The target is a DUF4176 domain-containing protein from the Terrabacteria group. Its binding site spans a largely hydrophobic strand carrying an arginine, the loop after it, and a helix bearing both charged and nonpolar side chains.

Target sequence: MYKNLLPIGSVVLLKGGKQRVMITGRVLTRAGDPIVYDYAGCRFPQGIGADNTLFFNRDLVDRVFFLGLQDEEELAYEKYLAGIDHVEMKDGRLVPVMINK

Starting binder, a helical minibinder of 78 residues: DERRRELAAAEGQFLQSSFRLLRSVVRRGLSFDEARERLAAIAEGHRELFAQSGFDEEFDALVRPVLPVYREVMERAQ

This is the structural model for those sequences.
């Protein structure tokens, strides 16, 4: 299992699936659904289209084909995401609650 | 064969990422400790890319010389 969040742009195969997925978002919800997912993705190589966004957690990742770009900005964002303890819904927005040091 | 191509692709991805990071840390004037932390972060993800196909030993051999190269390049840039 890939315990750390993968960078956006990573290409993976999900357990039980034959279609590769490119990760396009991390730590997010679906519209109208309070469940927080590790990832959103689109079909690879087709890309984003109407009603084809997939939401899944890291335990569903079966294989990684490509890791997305990890430049300085992405690495800083990974560090920020790693500091999130959980996410709460407040005033219609997702608000991260950080891990106390 | 396919196994050799898979290994070469994984090696290429890691080297490309580590060289890109090195250029960035030099350009931004980061300390060696800051560079080491960032290299460890990208190495962790790439380690899993190798491990999924049983290339753990190949990854260890590939990663080991990278940090010394970072130190040498960054010292010359100062």
């Amino acid at each position: 299992m890939y315990k750390n969040l993968l960078p956006i742009g990573s290409v993976v195969l999900l357990k039980g699936g034959k279609q590769r997925v490119m990760i396009t978002g991390r730590v997010l919800t679906r519209a109208g659904d309070p469940i927080v997912y590790d990832y959103a993705g689109c079909r690879f190589p087709q890309g984003i289209g109407a009603d084809n966004t997939l939401f899944f957690n890291r335990d569903l990742v079966d294989r990684v084909f490509f890791l997305g770009l990890q430049d300085e900005e992405e690495l800083a964002y990974e560090k920020y995401l790693a500091g999130i303890d959980h996410v709460e819904m407040k005033d219609g927005r997702l608000v991260p609650v950080m891990i106390n040091k | 064969d396919e196994r050799r191509r898979e290994l070469a692709a994984a090696e290429g991805q890691f080297l490309q990422s580590s060289f890109r990071l090195l250029r960035s840390v030099v350009r931004r004037g980061l300390s060696f400790d800051e560079a080491r932390e960032r290299l460890a972060a990208i190495a962790e993800g790439h380690r899993e890319l190798f491990a999924q196909s049983g290339f753990d030993e190949e990854f260890d051999a590939l990663v080991r010389p990278v940090l010394p190269v970072y130190r040498e390049v960054m010292e010359r840039a100062q």

Nothing here is measured: the structures and the effects on binding are a prediction model's estimates, presumably sensible ones. Each step mutates the template, meaning the best design so far, and is compared with it.

## Step 1: Glu6→Asn and Arg20→Lys

In the binder's first helix, Glu6 forms a salt bridge with target Arg63, and Arg20 rests against target Leu69. What do Glu6→Asn and Arg20→Lys do together?

Predicted binding is reduced, and the template stays. The binder cannot be placed reliably on the target, so contacts offer no explanation, and neither mutation can be blamed alone.

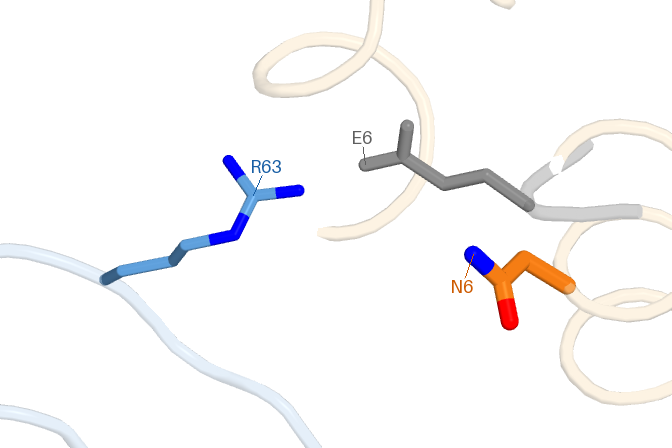
Glu6→Asn beside target Arg63, with the old side chain gray, the new one orange and target residues blue. The close-ups each come from a single predicted structure, whose polar contacts are dashed; a bond that most other predictions lack is treated as absent in the text.

## Step 2: Leu30→Tyr and Leu49→Ile

The binder's loop residue Leu30 grazes target Glu72, while Leu49, in its second helix, contacts target Val64. How do Leu30→Tyr and Leu49→Ile fare?

Predicted binding is essentially unchanged, and neither is kept. Tyr30 lies against Glu72 and hydrogen-bonds to it, and Ile49 reaches target Leu67 as well as Val64. Extra contacts need not bring a net gain.

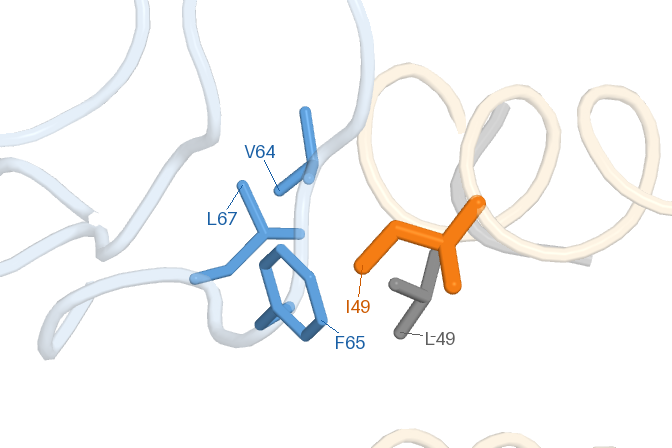
Leu49→Ile beside target Val64, Phe65 and Leu67.

## Step 3: Arg38→Lys

Binder Arg38, in the second helix, makes a salt bridge with target Glu72 and leans on target Leu75. What follows from Arg38→Lys?

Computed binding holds steady, so the template keeps Arg38. Lysine touches both residues without the salt bridge, suggesting that this charge pair contributes little.

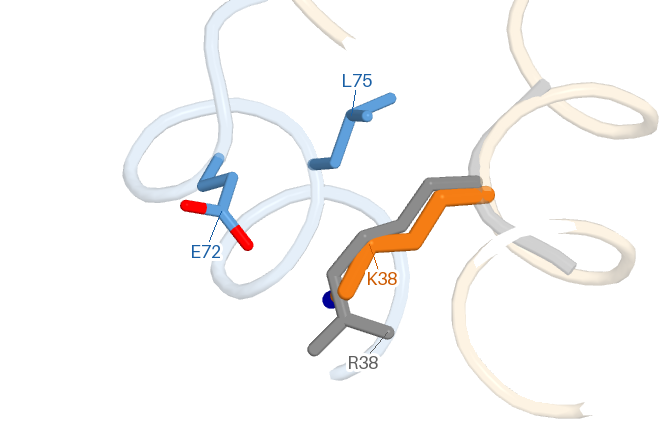
Arg38→Lys beside target Glu72 and Leu75.

## Step 4: Arg38→Phe and Glu48→Gln

Binder Arg38 meets target Glu72 and Leu75, and Glu48, further along its helix, touches target Tyr2. What happens with Arg38→Phe and Glu48→Gln?

The design is predicted to bind more tightly and becomes the template. Phe38 lies against Glu72 and Leu75, and Gln48 contacts target Val64, although hydrogen bonds from binder Glu44 to target Asn4 and binder Gln52 to Tyr2 disappear. An aromatic ring plausibly suits the nonpolar Leu75, but either mutation could be responsible.

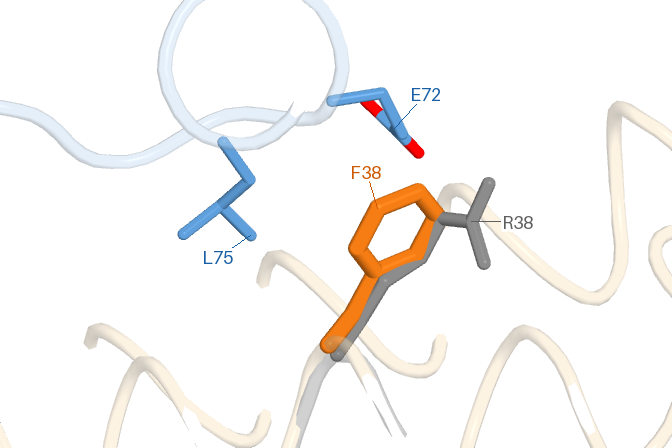
Arg38→Phe beside target Glu72 and Leu75.

## Step 5: Leu30→Arg

Binder Leu30 still only brushes target Glu72. What does Leu30→Arg do?

Predicted affinity increases, and Arg30 joins the template. It settles against Glu72 and forms a salt bridge. Binder Ser24 also gains contact with Glu72, and binder Gln13 a hydrogen bond to the backbone of target Phe65. Opposite charge is the likely benefit, something neither leucine nor tyrosine offers.

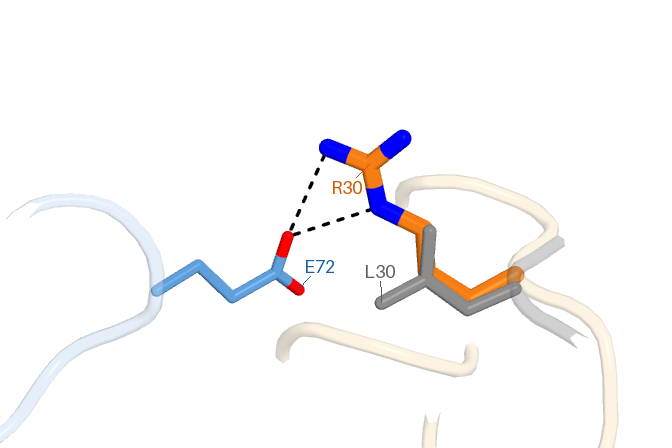
Leu30→Arg beside target Glu72.

## Step 6: Ser53→Asp

In this template, Ser53 of the binder's second helix makes only slight contact with target Arg63. How does Ser53→Asp compare?

Predicted affinity is about the same, and serine stays. Asp53 forms a salt bridge with Arg63, but the cost of stripping water from the charges may cancel the gain.

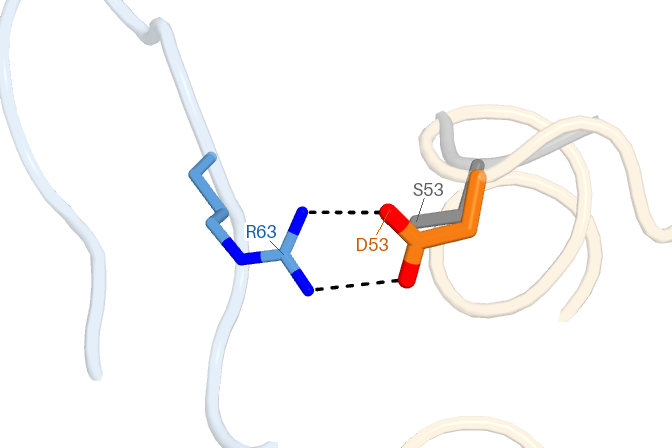
Ser53→Asp beside target Arg63.

## Step 7: Glu6→Gln

Binder Glu6 pairs its charge with target Arg63. What comes of Glu6→Gln, similar in size but neutral?

Computed binding hardly moves, and the mutation is not kept. Gln6 only skims Arg63, so the salt bridge appears dispensable.

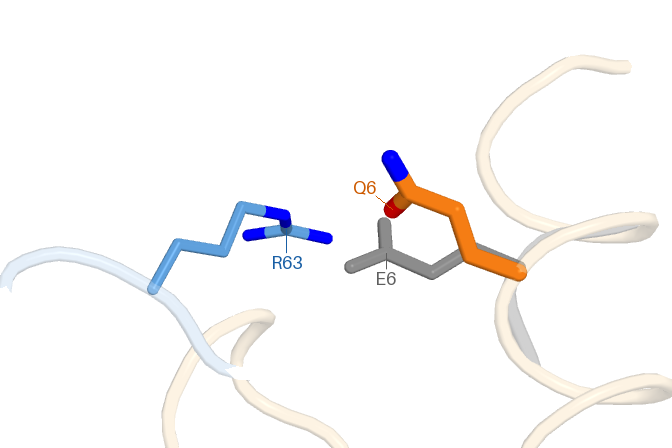
Glu6→Gln beside target Arg63.

## Step 8: Val25→Ala

Val25, in the binder's first helix, lightly touches target Glu72. What is the effect of Val25→Ala?

Predicted binding is unchanged, as is the template. Ala25 remains marginal, while binder Leu21 gains contact with target Asp71, Glu72 and Leu75. Binder Arg30 and Ile42 lose their packing against Glu72 and Leu75, respectively, so gains and losses may balance.

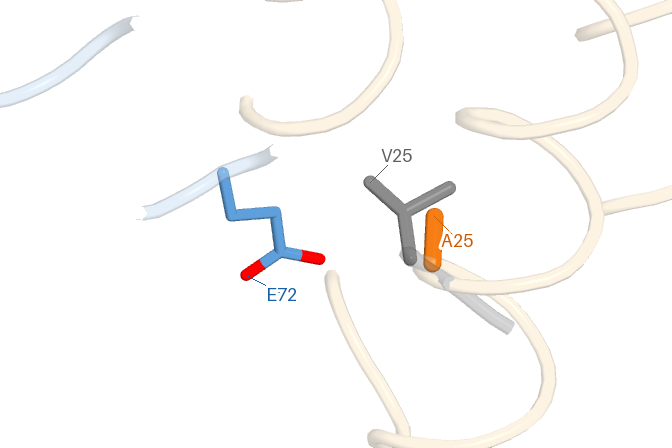
Val25→Ala beside target Glu72.

## Step 9: Ala9→Asp

Binder Ala9, in the first helix, has no lasting contact with the target. How does Ala9→Asp fare?

Computed binding goes up, and Asp9 is carried forward. It makes only a glancing contact with target Phe65, too little to explain the gain.

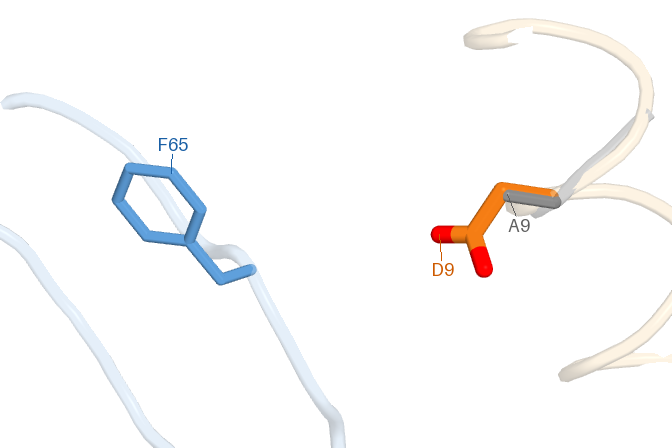
Ala9→Asp beside target Phe65.

## Step 10: Glu6→Arg

Binder Glu6 retains its salt bridge with target Arg63. What happens when Glu6→Arg reverses the charge?

The mutation is predicted to weaken binding and is dropped. Arg6 lies against Arg63, positive beside positive. Binder Gln52 and Ser53 lose their Arg63 contacts, and binder Gln48 shifts from target Val64 to Tyr2, while the hydrogen bonds to target Asn4 and Tyr2 return. Since neutral glutamine is tolerated here, repulsion is a likelier cause than the missing salt bridge.

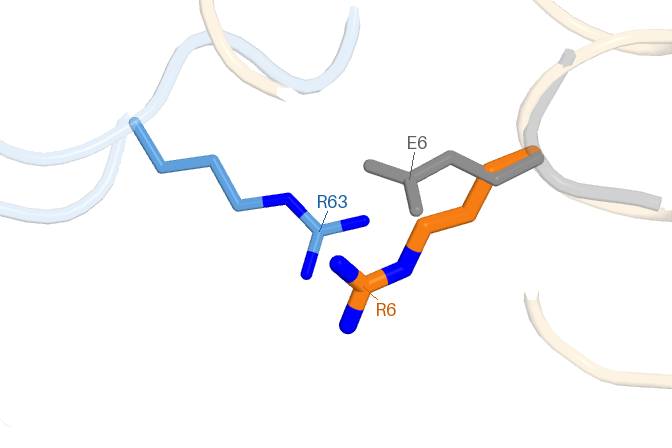
Glu6→Arg beside target Arg63.

## Step 11: Asp56→Glu

Asp56, in the binder's third helix, does not consistently touch the target. What does Asp56→Glu do?

Predicted affinity decreases, so aspartate stays. Glu56 has no regular partner on the target either, and the contacts leave the loss unexplained.

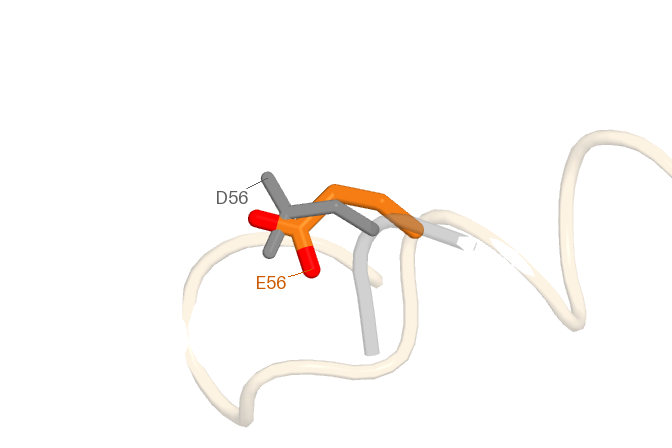
Asp56→Glu, with no target residue near enough to draw.

## Step 12: Gln16→Arg

Binder Gln16, in the first helix, lacks a stable target contact. What follows from Gln16→Arg?

Predicted binding stays level, and the template stands. Arginine finds no lasting partner either, which probably accounts for the lack of effect.

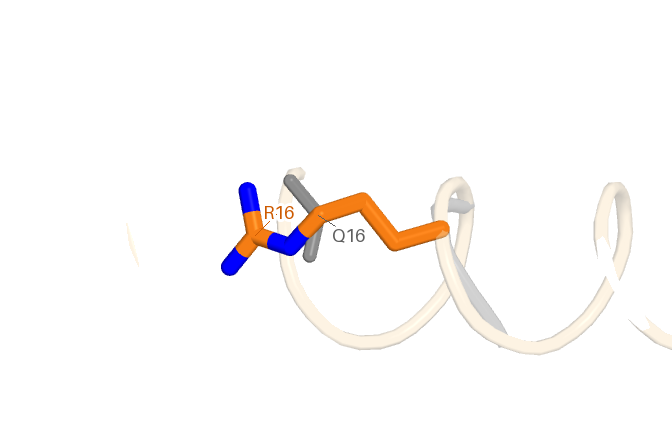
Gln16→Arg, with no target residue in range to show.

## Step 13: Arg4→Glu

Binder Arg4, early in the first helix, makes no persistent contact with the target. How does Arg4→Glu compare?

Computed binding is much the same, and Arg4 remains. Glu4 is equally unengaged, so charge here seems to matter little.

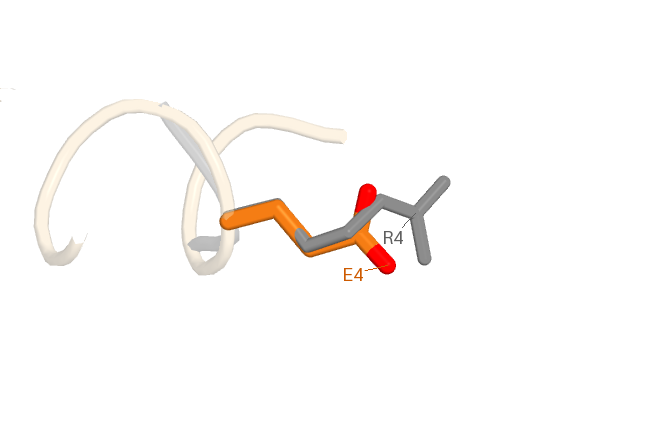
Arg4→Glu, with no target residue close enough to appear.

## Step 14: Ser24→Glu

Ser24, in the binder's first helix, touches target Glu72 and hydrogen-bonds to it. What happens with Ser24→Glu?

Predicted affinity is essentially unchanged, and serine is retained. Glu24 rests against Glu72 and hydrogen-bonds to its backbone, but brings negative charge close to target Asp71 and Glu72. These effects may offset each other.

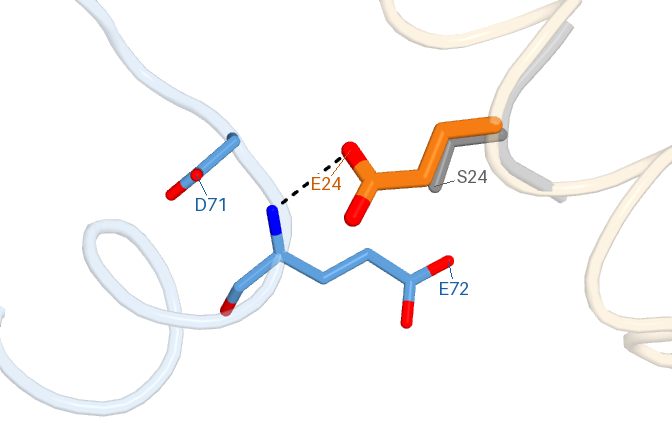
Ser24→Glu beside target Asp71 and Glu72.

## Step 15: Ser53→His

Binder Ser53 now hydrogen-bonds to target Arg63. What is the effect of Ser53→His?

The design is predicted to bind far more weakly and is discarded. His53 has no steady hold on the target, binder Gln48 loses contact with target Val64, and binder Gln52 with Arg63. Because the smaller serine and aspartate both fit, the ring may be too bulky here, unsettling this end of the second helix.

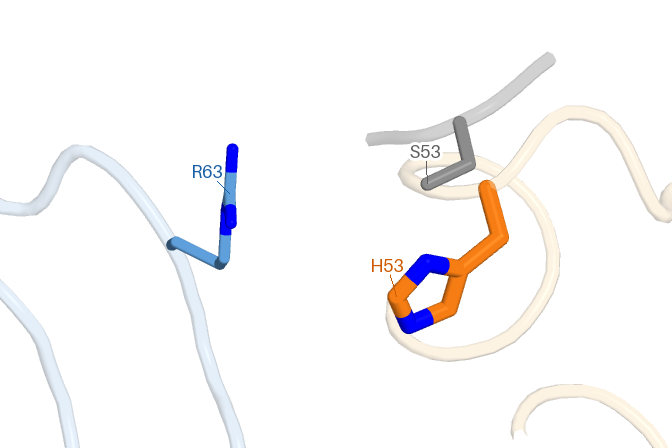
Ser53→His beside target Arg63.

## Step 16: Arg30→Tyr and Phe38→Arg

Binder Arg30 forms a salt bridge with target Glu72, and binder Phe38 lies against target Glu72 and Leu75. What do Arg30→Tyr and Phe38→Arg do together?

Computed binding goes down, and neither is kept. Tyr30 merely grazes Glu72, and Arg38 contacts only Leu75. Binder Arg28 gains contact with Glu72 as Ser24 loses its packing there. Losing the salt bridge probably contributes, given step 5, but the two mutations' shares cannot be separated.

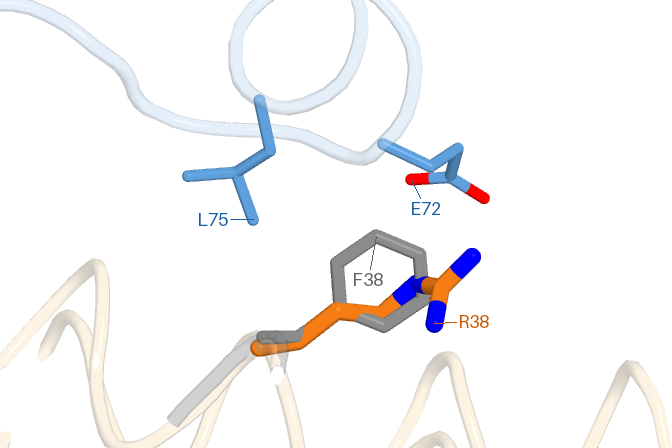
Phe38→Arg beside target Glu72 and Leu75.

## The resulting design

The best design is the template from step 9, carrying Ala9→Asp, Leu30→Arg, Arg38→Phe and Glu48→Gln. It is predicted to bind far more tightly than the starting binder, and its interface is modelled with confidence.

Final sequence: DERRRELADAEGQFLQSSFRLLRSVVRRGRSFDEAREFLAAIAEGHRQLFAQSGFDEEFDALVRPVLPVYREVMERAQ

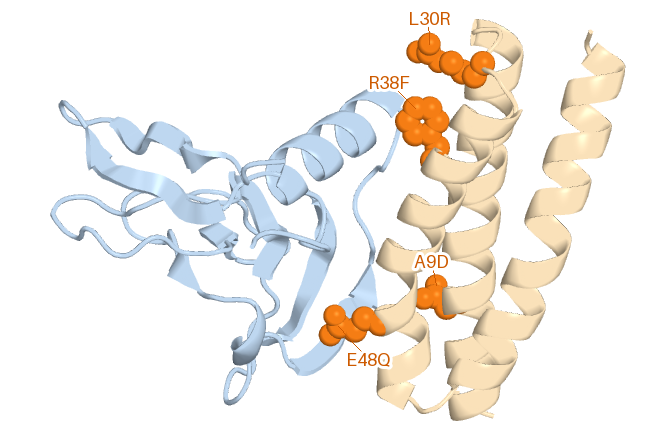
The whole complex, with the target pale blue, the binder pale orange and side chains that differ from the start as orange spheres.

## What this target wants

At the target's helix, the predictions favor arginine at binder position 30, which joins binder Arg28 and Ser24 around Glu72. Target Leu75 is covered by the binder's nonpolar Ile42 and Phe38, the latter favored together with Gln48. Binder Glu37 pairs with target Lys79.

Along the target's strand and loop, binder Gln13 hydrogen-bonds to the backbone of Phe65 and Leu67, and binder Gln52 to that of Val64, though neither glutamine is tested by mutation. Binder Gln48 and Leu49 cover Val64, while binder His46 and Arg20 meet target Leu67 and Leu69.

Near target Arg63, the predictions favor glutamate or glutamine at binder position 6 and a small polar or acidic residue at 53. They argue against arginine at 6 and, most strongly, histidine at 53. They also prefer aspartate to alanine at binder position 9 and to glutamate at 56, for reasons the contacts do not reveal.